Interviewer: The target is HPr, the phosphocarrier protein of the bacterial sugar phosphotransferase system. Its sequence is: MATRNLVINDPVGIHARPAAMFAQAVTASGQTVTIAKEGGNAVPAGSILSIMGLGIKQGDTVVINVEGDNAEAVADNLANILVNAE

The starting design is a 64-residue minibinder: SFMKLVNEMGKVRIELAKYAPEKELARFVEAYMKAVKEGDEEEVAILLEEAKADLARKIREANQ

In silico complex, binder last:
């Protein structure tokens, strides 16, 4: 299990295109992945509706959890998707 | 074509309403409507692809 915390710096938060890329990467990973706002409930990270439903805005901290054999590498890739979208 | 993507999303929205929480669907619809208003065909296509994947997942879960 791997956990990543990152602060969203994008002025519009996590908008639709990065959310789609993130969900696609989660599905491609074959791992069990959740995403949450810090202090909030975790949602399935492969679901664009669930990601968009979080309403993540600039300054929010998101928590990515990955479970699986390759959890650390998958977590790094997923965090990079959100950072590079900024 | 752009109109084809909009029509397909309308069908997917109707089906998602049967499975998805109202809050999640409302936020997704807001993002979709913005992309349509801006004429961003690429973003509309991406949103459609992912919405179809979500719908398939929700149907699969409902059948378990």
């Amino acid at each position: 299990m791997a956990t990543r915390n990152l602060v969203i710096n994008d002025p519009v938060g996590i908008h639709a295109r990065p959310a789609a890329m993130f969900a696609q990467a989660v599905t491609a990973s074959g791992q069990t992945v959740t995403i949450a706002k810090e202090g909030g409930n975790a949602v399935p990270a492969g679901s664009i509706l669930s990601i968009m439903g979080l309403g993540i805005k600039q300054g929010d901290t998101v928590v990515i959890n990955v479970e699986g054999d390759n959890a650390e590498a998958v977590a790094d890739n997923l965090a990079n998707i959100l950072v590079n979208a900024e | 074509s752009f109109m084809k993507l909009v029509n397909e999303m309308g069908k997917v929205r109707i089906e998602l309403a049967k499975y998805a929480p109202e809050k999640e669907l409302a936020r997704f619809v807001e993002a979709y409507m913005k992309a349509v208003k801006e004429g961003d065909e690429e973003e509309v296509a991406i949103l459609l692809e992912e919405a179809k994947a979500d719908l398939a997942r929700k149907i699969r879960e409902a059948n378990q």

Where does it sit?

Designer: On a mostly helical patch that includes the target's Ala16, Arg17, Gln24 and the stretch from Gly46 to Gly55. Every structure and outcome here is a computational prediction, not an assay result. Each mutant is compared with the template, meaning the best design so far.

Interviewer: The binder's Ala31, in helix 2, only grazes the target's Ala16 and Met52. If A31M were made, would binding suffer?

Designer: Yes, predicted binding would suffer. Methionine packs against both residues and reaches the target's His15 too, so the contacts don't explain the loss. A long, flexible chain may simply fit this spot poorly.

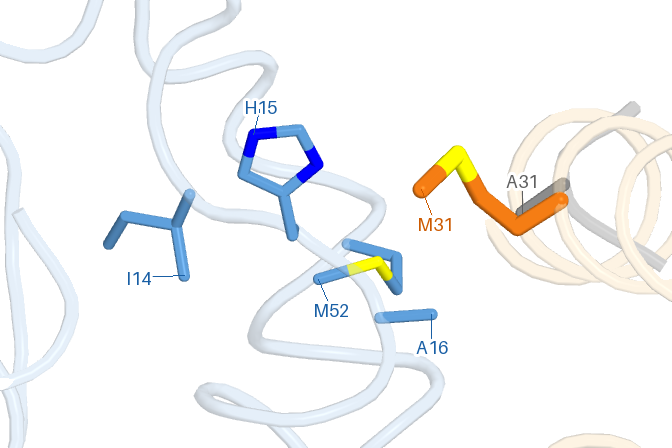
A31M beside the target's His15, Ala16 and Met52, with the old side chain gray, the new one orange and target residues blue. These views use one predicted model apiece and draw its polar contacts as dashes; some don't hold up in repeat predictions, and the text doesn't count them.

Interviewer: The binder's Glu43, in helix 3, lightly brushes the target's Ala16 and Arg17. Is it correct to say that E43L outperforms the template?

Designer: Correct; it is predicted to bind better. Leucine packs on both, and the binder's Glu24 gains contact with the target's Gly53. A nonpolar side chain probably suits the alanine methyl and the arginine's hydrocarbon stem, while the binder's Asp40 and Glu42 already pair with the charge. E43L joins the template.

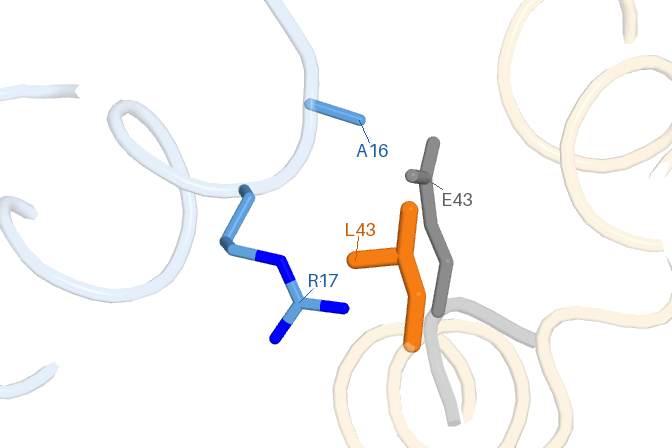
E43L with the target's Ala16 and Arg17.

Interviewer: The binder's Glu50, in helix 3, rests against the target's Ala20, Gln24 and Ile48 and hydrogen-bonds to Gln24. Say we engineered E50F. Gain, loss or no real change?

Designer: A predicted loss. The ring lies against the target's Ala23, Gln24 and Ile48 but cannot keep the hydrogen bond. The binder's Arg57 also loses its bond to the target's Gly46 backbone. Nonpolar packing seems a poor trade for those polar links.

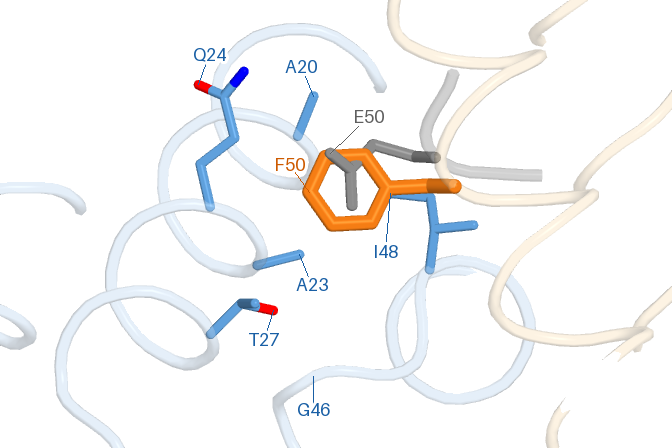
E50F with the target's Ala20, Ala23, Gln24 and Ile48.

Interviewer: Back to the binder's Ala31, with its faint touch on the target's Ala16 and Met52. Would A31H hurt binding?

Designer: No, predicted binding would actually improve. Histidine packs on both, and the binder's Phe28 now meets Met52 as well. Since methionine did not help, the benefit probably comes from the flat, compact ring more than from added size. The template now carries E43L and A31H.

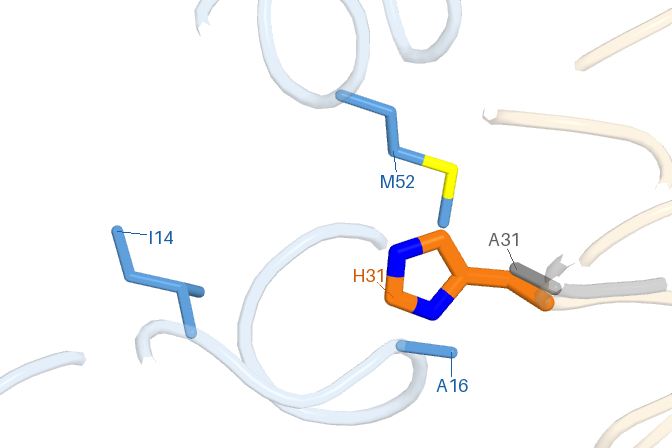
A31H with the target's Ile14, Ala16 and Met52.

Interviewer: The binder's Ala51, in helix 3, hardly reaches the target's Ile48. Does A51G outperform the template?

Designer: No, it is predicted to underperform. Glycine keeps that marginal contact, while the binder's Arg27 loses its packing on the target's Gly55. Glycine tends to destabilize helices, so the cost may lie in the binder's own structure.

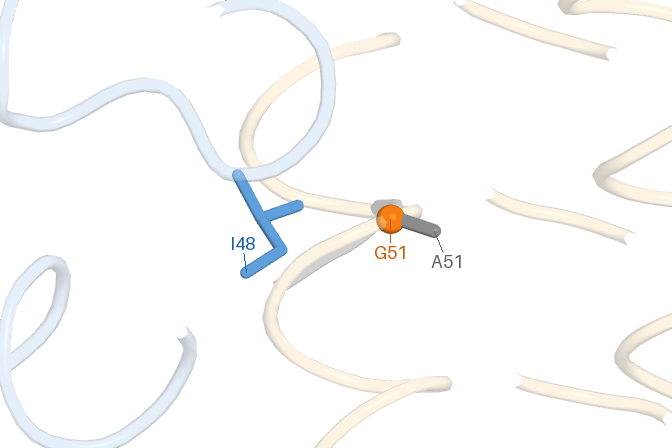
A51G with the target's Ile48.

Interviewer: The binder's Leu25, in helix 2, just skims the target's Leu49. With L25A, gain, loss or no real change?

Designer: Loss, by the prediction. Alanine makes no lasting contact with the target, and the neighboring Glu24 comes off the target's Gly53. Leucine may help position helix 2 despite touching so little of the target.

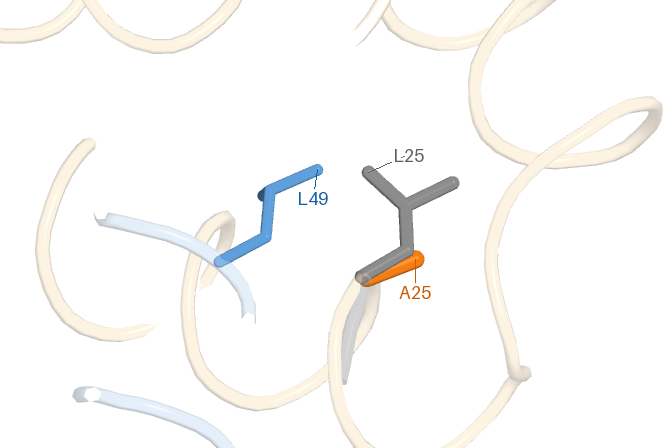
L25A with the target's Leu49.

Interviewer: Take the binder's Ala51 again, at the fringe of the target's Ile48. If A51L were made, would binding suffer?

Designer: Yes, it is expected to suffer. Leucine packs on the target's Leu49, so the contacts alone give no reason for the drop. With glycine also worse, I infer that this position suits a small side chain that supports the helix.

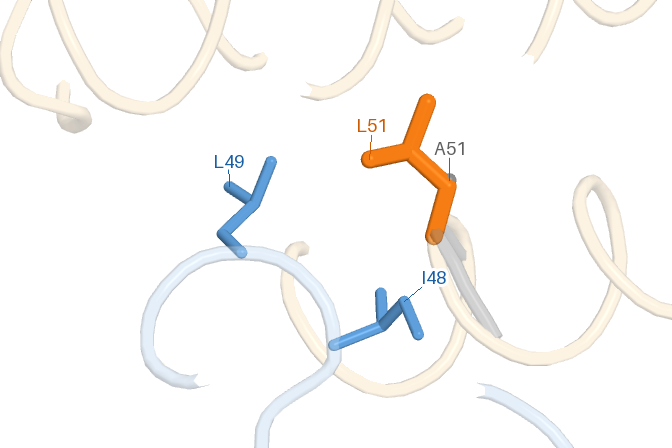
A51L with the target's Ile48 and Leu49.

Interviewer: The binder's Ala20, in the loop after helix 1, barely meets the target's Leu49. Is it correct to say that A20M beats the template?

Designer: Incorrect; its predicted binding is far worse. Methionine packs on Leu49, but the binder's Glu24 loses that same residue, its Arg27 loses the target's Met52, and its Phe28 loses the target's Ile48. The added bulk probably nudges helix 2 out of place.

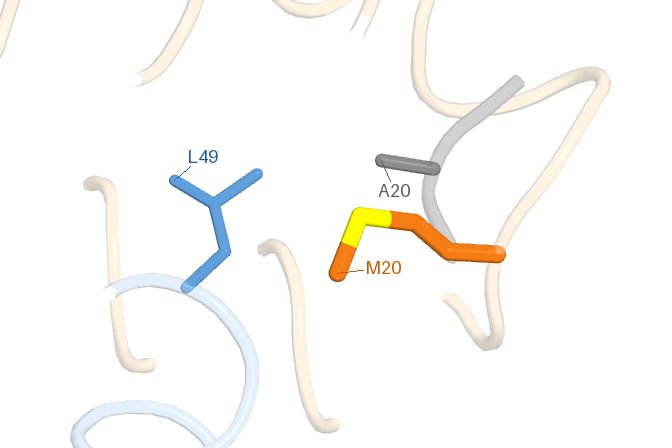
A20M with the target's Leu49.

Interviewer: The binder's Arg27, in helix 2, lies on the target's Met52, Gly53 and Gly55 and hydrogen-bonds to the Gly53 backbone. Say we engineered R27L. What happens to binding?

Designer: No real change is predicted. Leucine keeps the packing on Met52 and Gly53 while giving up Gly55 and the hydrogen bond. That suggests covering this surface is much of the arginine's job. The template keeps Arg27.

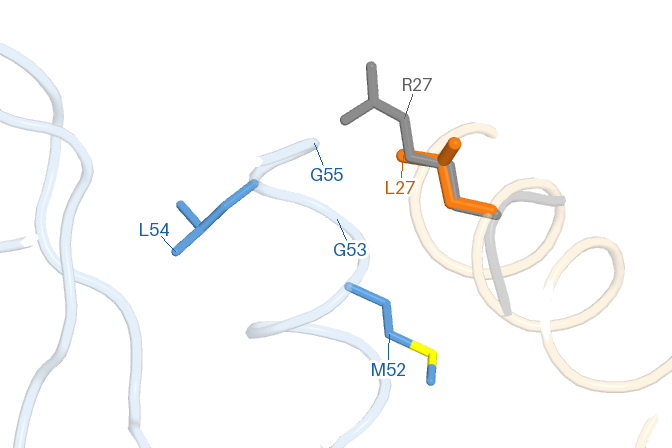
R27L with the target's Met52, Gly53 and Gly55.

Interviewer: The binder's Leu16, in helix 1, sits against the target's Leu49. Would binding suffer with L16Y?

Designer: Yes, and the predicted drop is large. Tyrosine still contacts Leu49, but the binder's Asp54 loses its hydrogen bond to the target's Ile48 backbone. The larger, polar-tipped ring may crowd the space around Leu49 and disturb that bond.

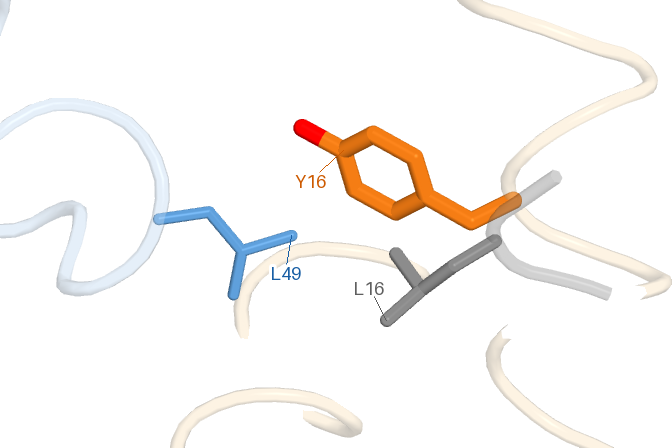
L16Y with the target's Leu49.

Interviewer: The template's His31 packs on the target's Ala16 and Met52. Is it correct to say that H31V outperforms it?

Designer: Incorrect; it is predicted to do much worse. Valine touches the same pair, yet the binder's Glu24, Arg27 and Phe28 lose the target's Gly53, Gly55 and Met52, respectively. A short, branched side chain probably cannot seat helix 2 as the ring does.

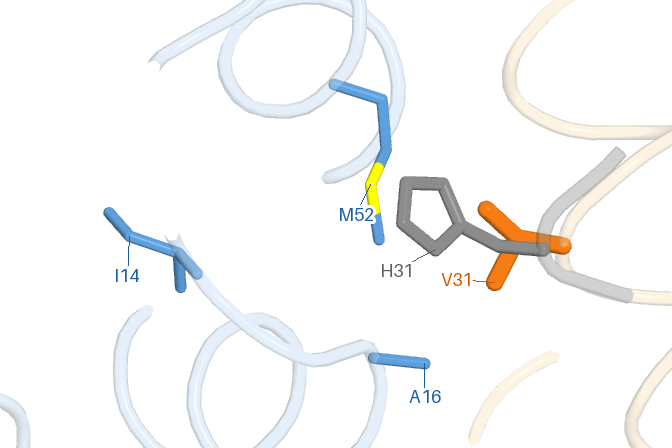
H31V with the target's Ile14, Ala16 and Met52.

Interviewer: The binder's Phe28, in helix 2, nestles against the target's Ile48, Leu49 and Met52. Say we made F28Y. Gain, loss or no real change?

Designer: A large predicted loss. Tyrosine keeps those partners, but the binder's Arg27 loses Met52 and its Asp54 loses the bond to the Ile48 backbone. The only addition is a hydroxyl, which likely lacks room or a hydrogen-bond partner in such nonpolar surroundings.

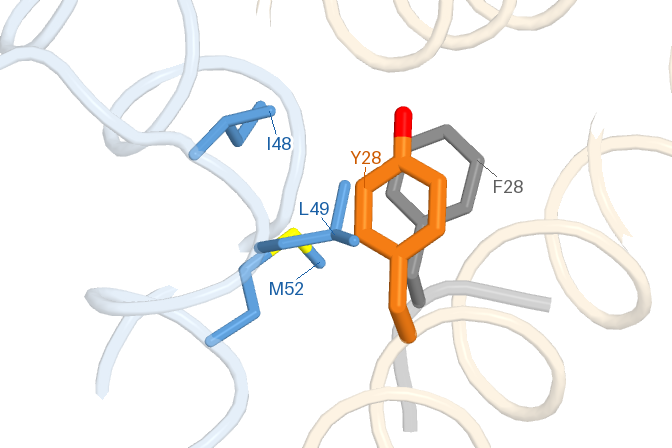
F28Y with the target's Ile48, Leu49 and Met52.

Interviewer: In the template, the binder's Glu50 hydrogen-bonds to the target's Gln24 and packs on Gln24 and Ile48. If E50D were made, would binding suffer?

Designer: Yes, modelled binding would suffer. The shorter acid leaves Gln24, packs on the target's Ser47 and Ile48, and bonds to the backbone of Ile48 and Leu49. The binder's Asp54 loses its Ser47 packing and its Ile48 bond, and its Phe28 loses Ile48. New contacts from the binder's Leu47 to Ile48 and its Arg57 to the target's Ser50 apparently don't compensate. Both replacements here drop the Gln24 bond, which suggests glutamate's reach matters along with its polarity.

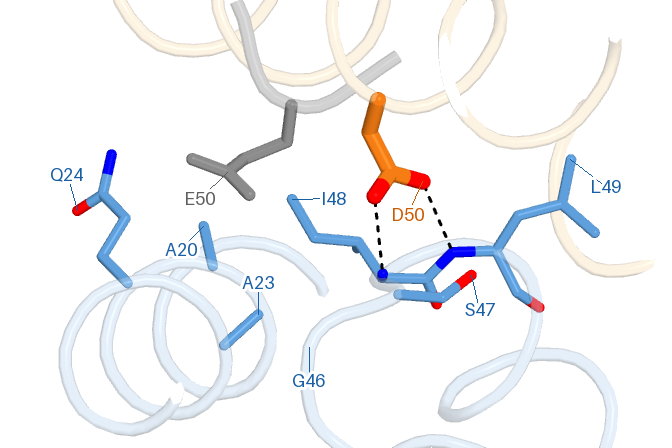
E50D with the target's Gln24, Ser47, Ile48 and Leu49.

Interviewer: Return to the binder's Leu25, at the edge of the target's Leu49. Does L25Y outperform the template?

Designer: No, it underperforms in the prediction. Tyrosine packs on Leu49, but the binder's Glu24 loses both Leu49 and the target's Gly53. The ring seems to gain its contact at its neighbor's expense.

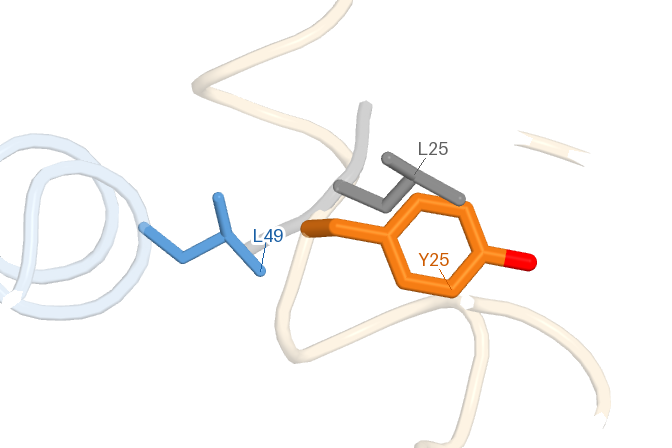
L25Y with the target's Leu49.

Interviewer: The binder's Glu24, in helix 2, rests on the target's Leu49 and Gly53. With E24V, gain, loss or no real change?

Designer: A computed loss. Valine keeps both contacts, while the binder's Arg57 loses its bond to the target's Gly46 backbone. The local contacts don't account for this, though valine is less comfortable in a helix than glutamate.

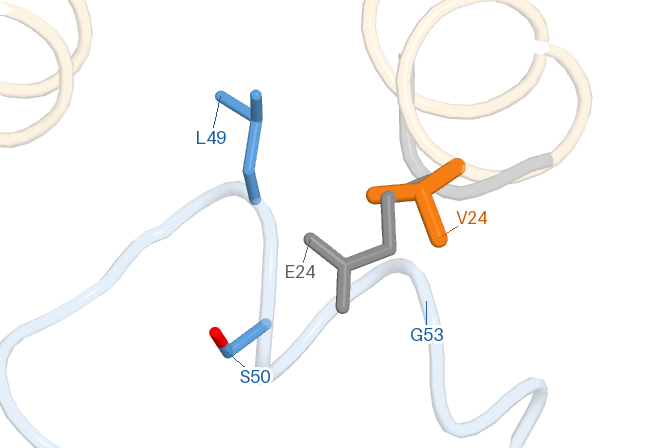
E24V with the target's Leu49, Ser50 and Gly53.

Interviewer: The binder's Leu25 has only that glancing contact with the target's Leu49. If L25S were made, would binding suffer?

Designer: Yes, predicted binding would suffer. Serine has no stable contact with the target, and the binder's Glu24 again loses the target's Gly53. Alanine, tyrosine and serine all share that effect, so leucine's size and shape probably keep this end of helix 2 in position.

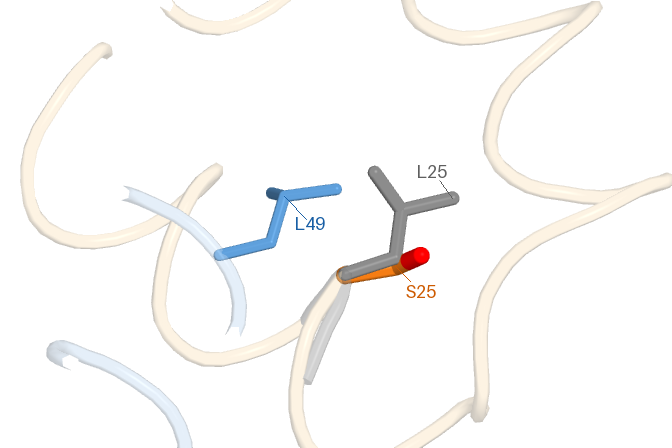
L25S with the target's Leu49.

Interviewer: Which design comes out best overall?

Designer: The one carrying E43L and A31H. It is predicted to bind far better than the start, and its interface is modelled with confidence. Its sequence is: SFMKLVNEMGKVRIELAKYAPEKELARFVEHYMKAVKEGDEELVAILLEEAKADLARKIREANQ

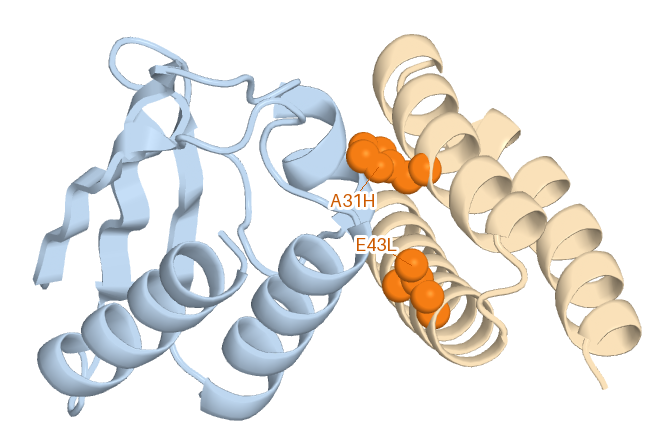
The whole final complex, with the target pale blue, the binder pale orange and the side chains that differ from the start as orange spheres.

Interviewer: So what does this target want from a binder?

Designer: The predictions favor closely fitted nonpolar contacts around the target's Ile48, Leu49 and Met52, supplied by the binder's Leu16 and Phe28. They favor a histidine ring at binder position 31, against the target's Ala16 and Met52, and the binder's Leu43 and Leu47 over Ala16. Position 27 accepts arginine or leucine to cover Met52 and Gly53.

Polar links frame that patch. The binder's Glu50 reaches the target's Gln24, and its Asp54 bonds to Ser47 and the backbone of Ile48 and Leu49. Its Arg57 bonds to the Gly46 backbone, and its Asp40 and Glu42 form salt bridges with Arg17, though of these only Glu50 was varied.

On the binder, the predictions also favor keeping Ala20, Glu24, Leu25 and Ala51. They argue most strongly against tyrosine at 16 or 28, methionine at 20 and valine at 31. An added contact is not enough on its own, especially when it costs neighboring residues theirs.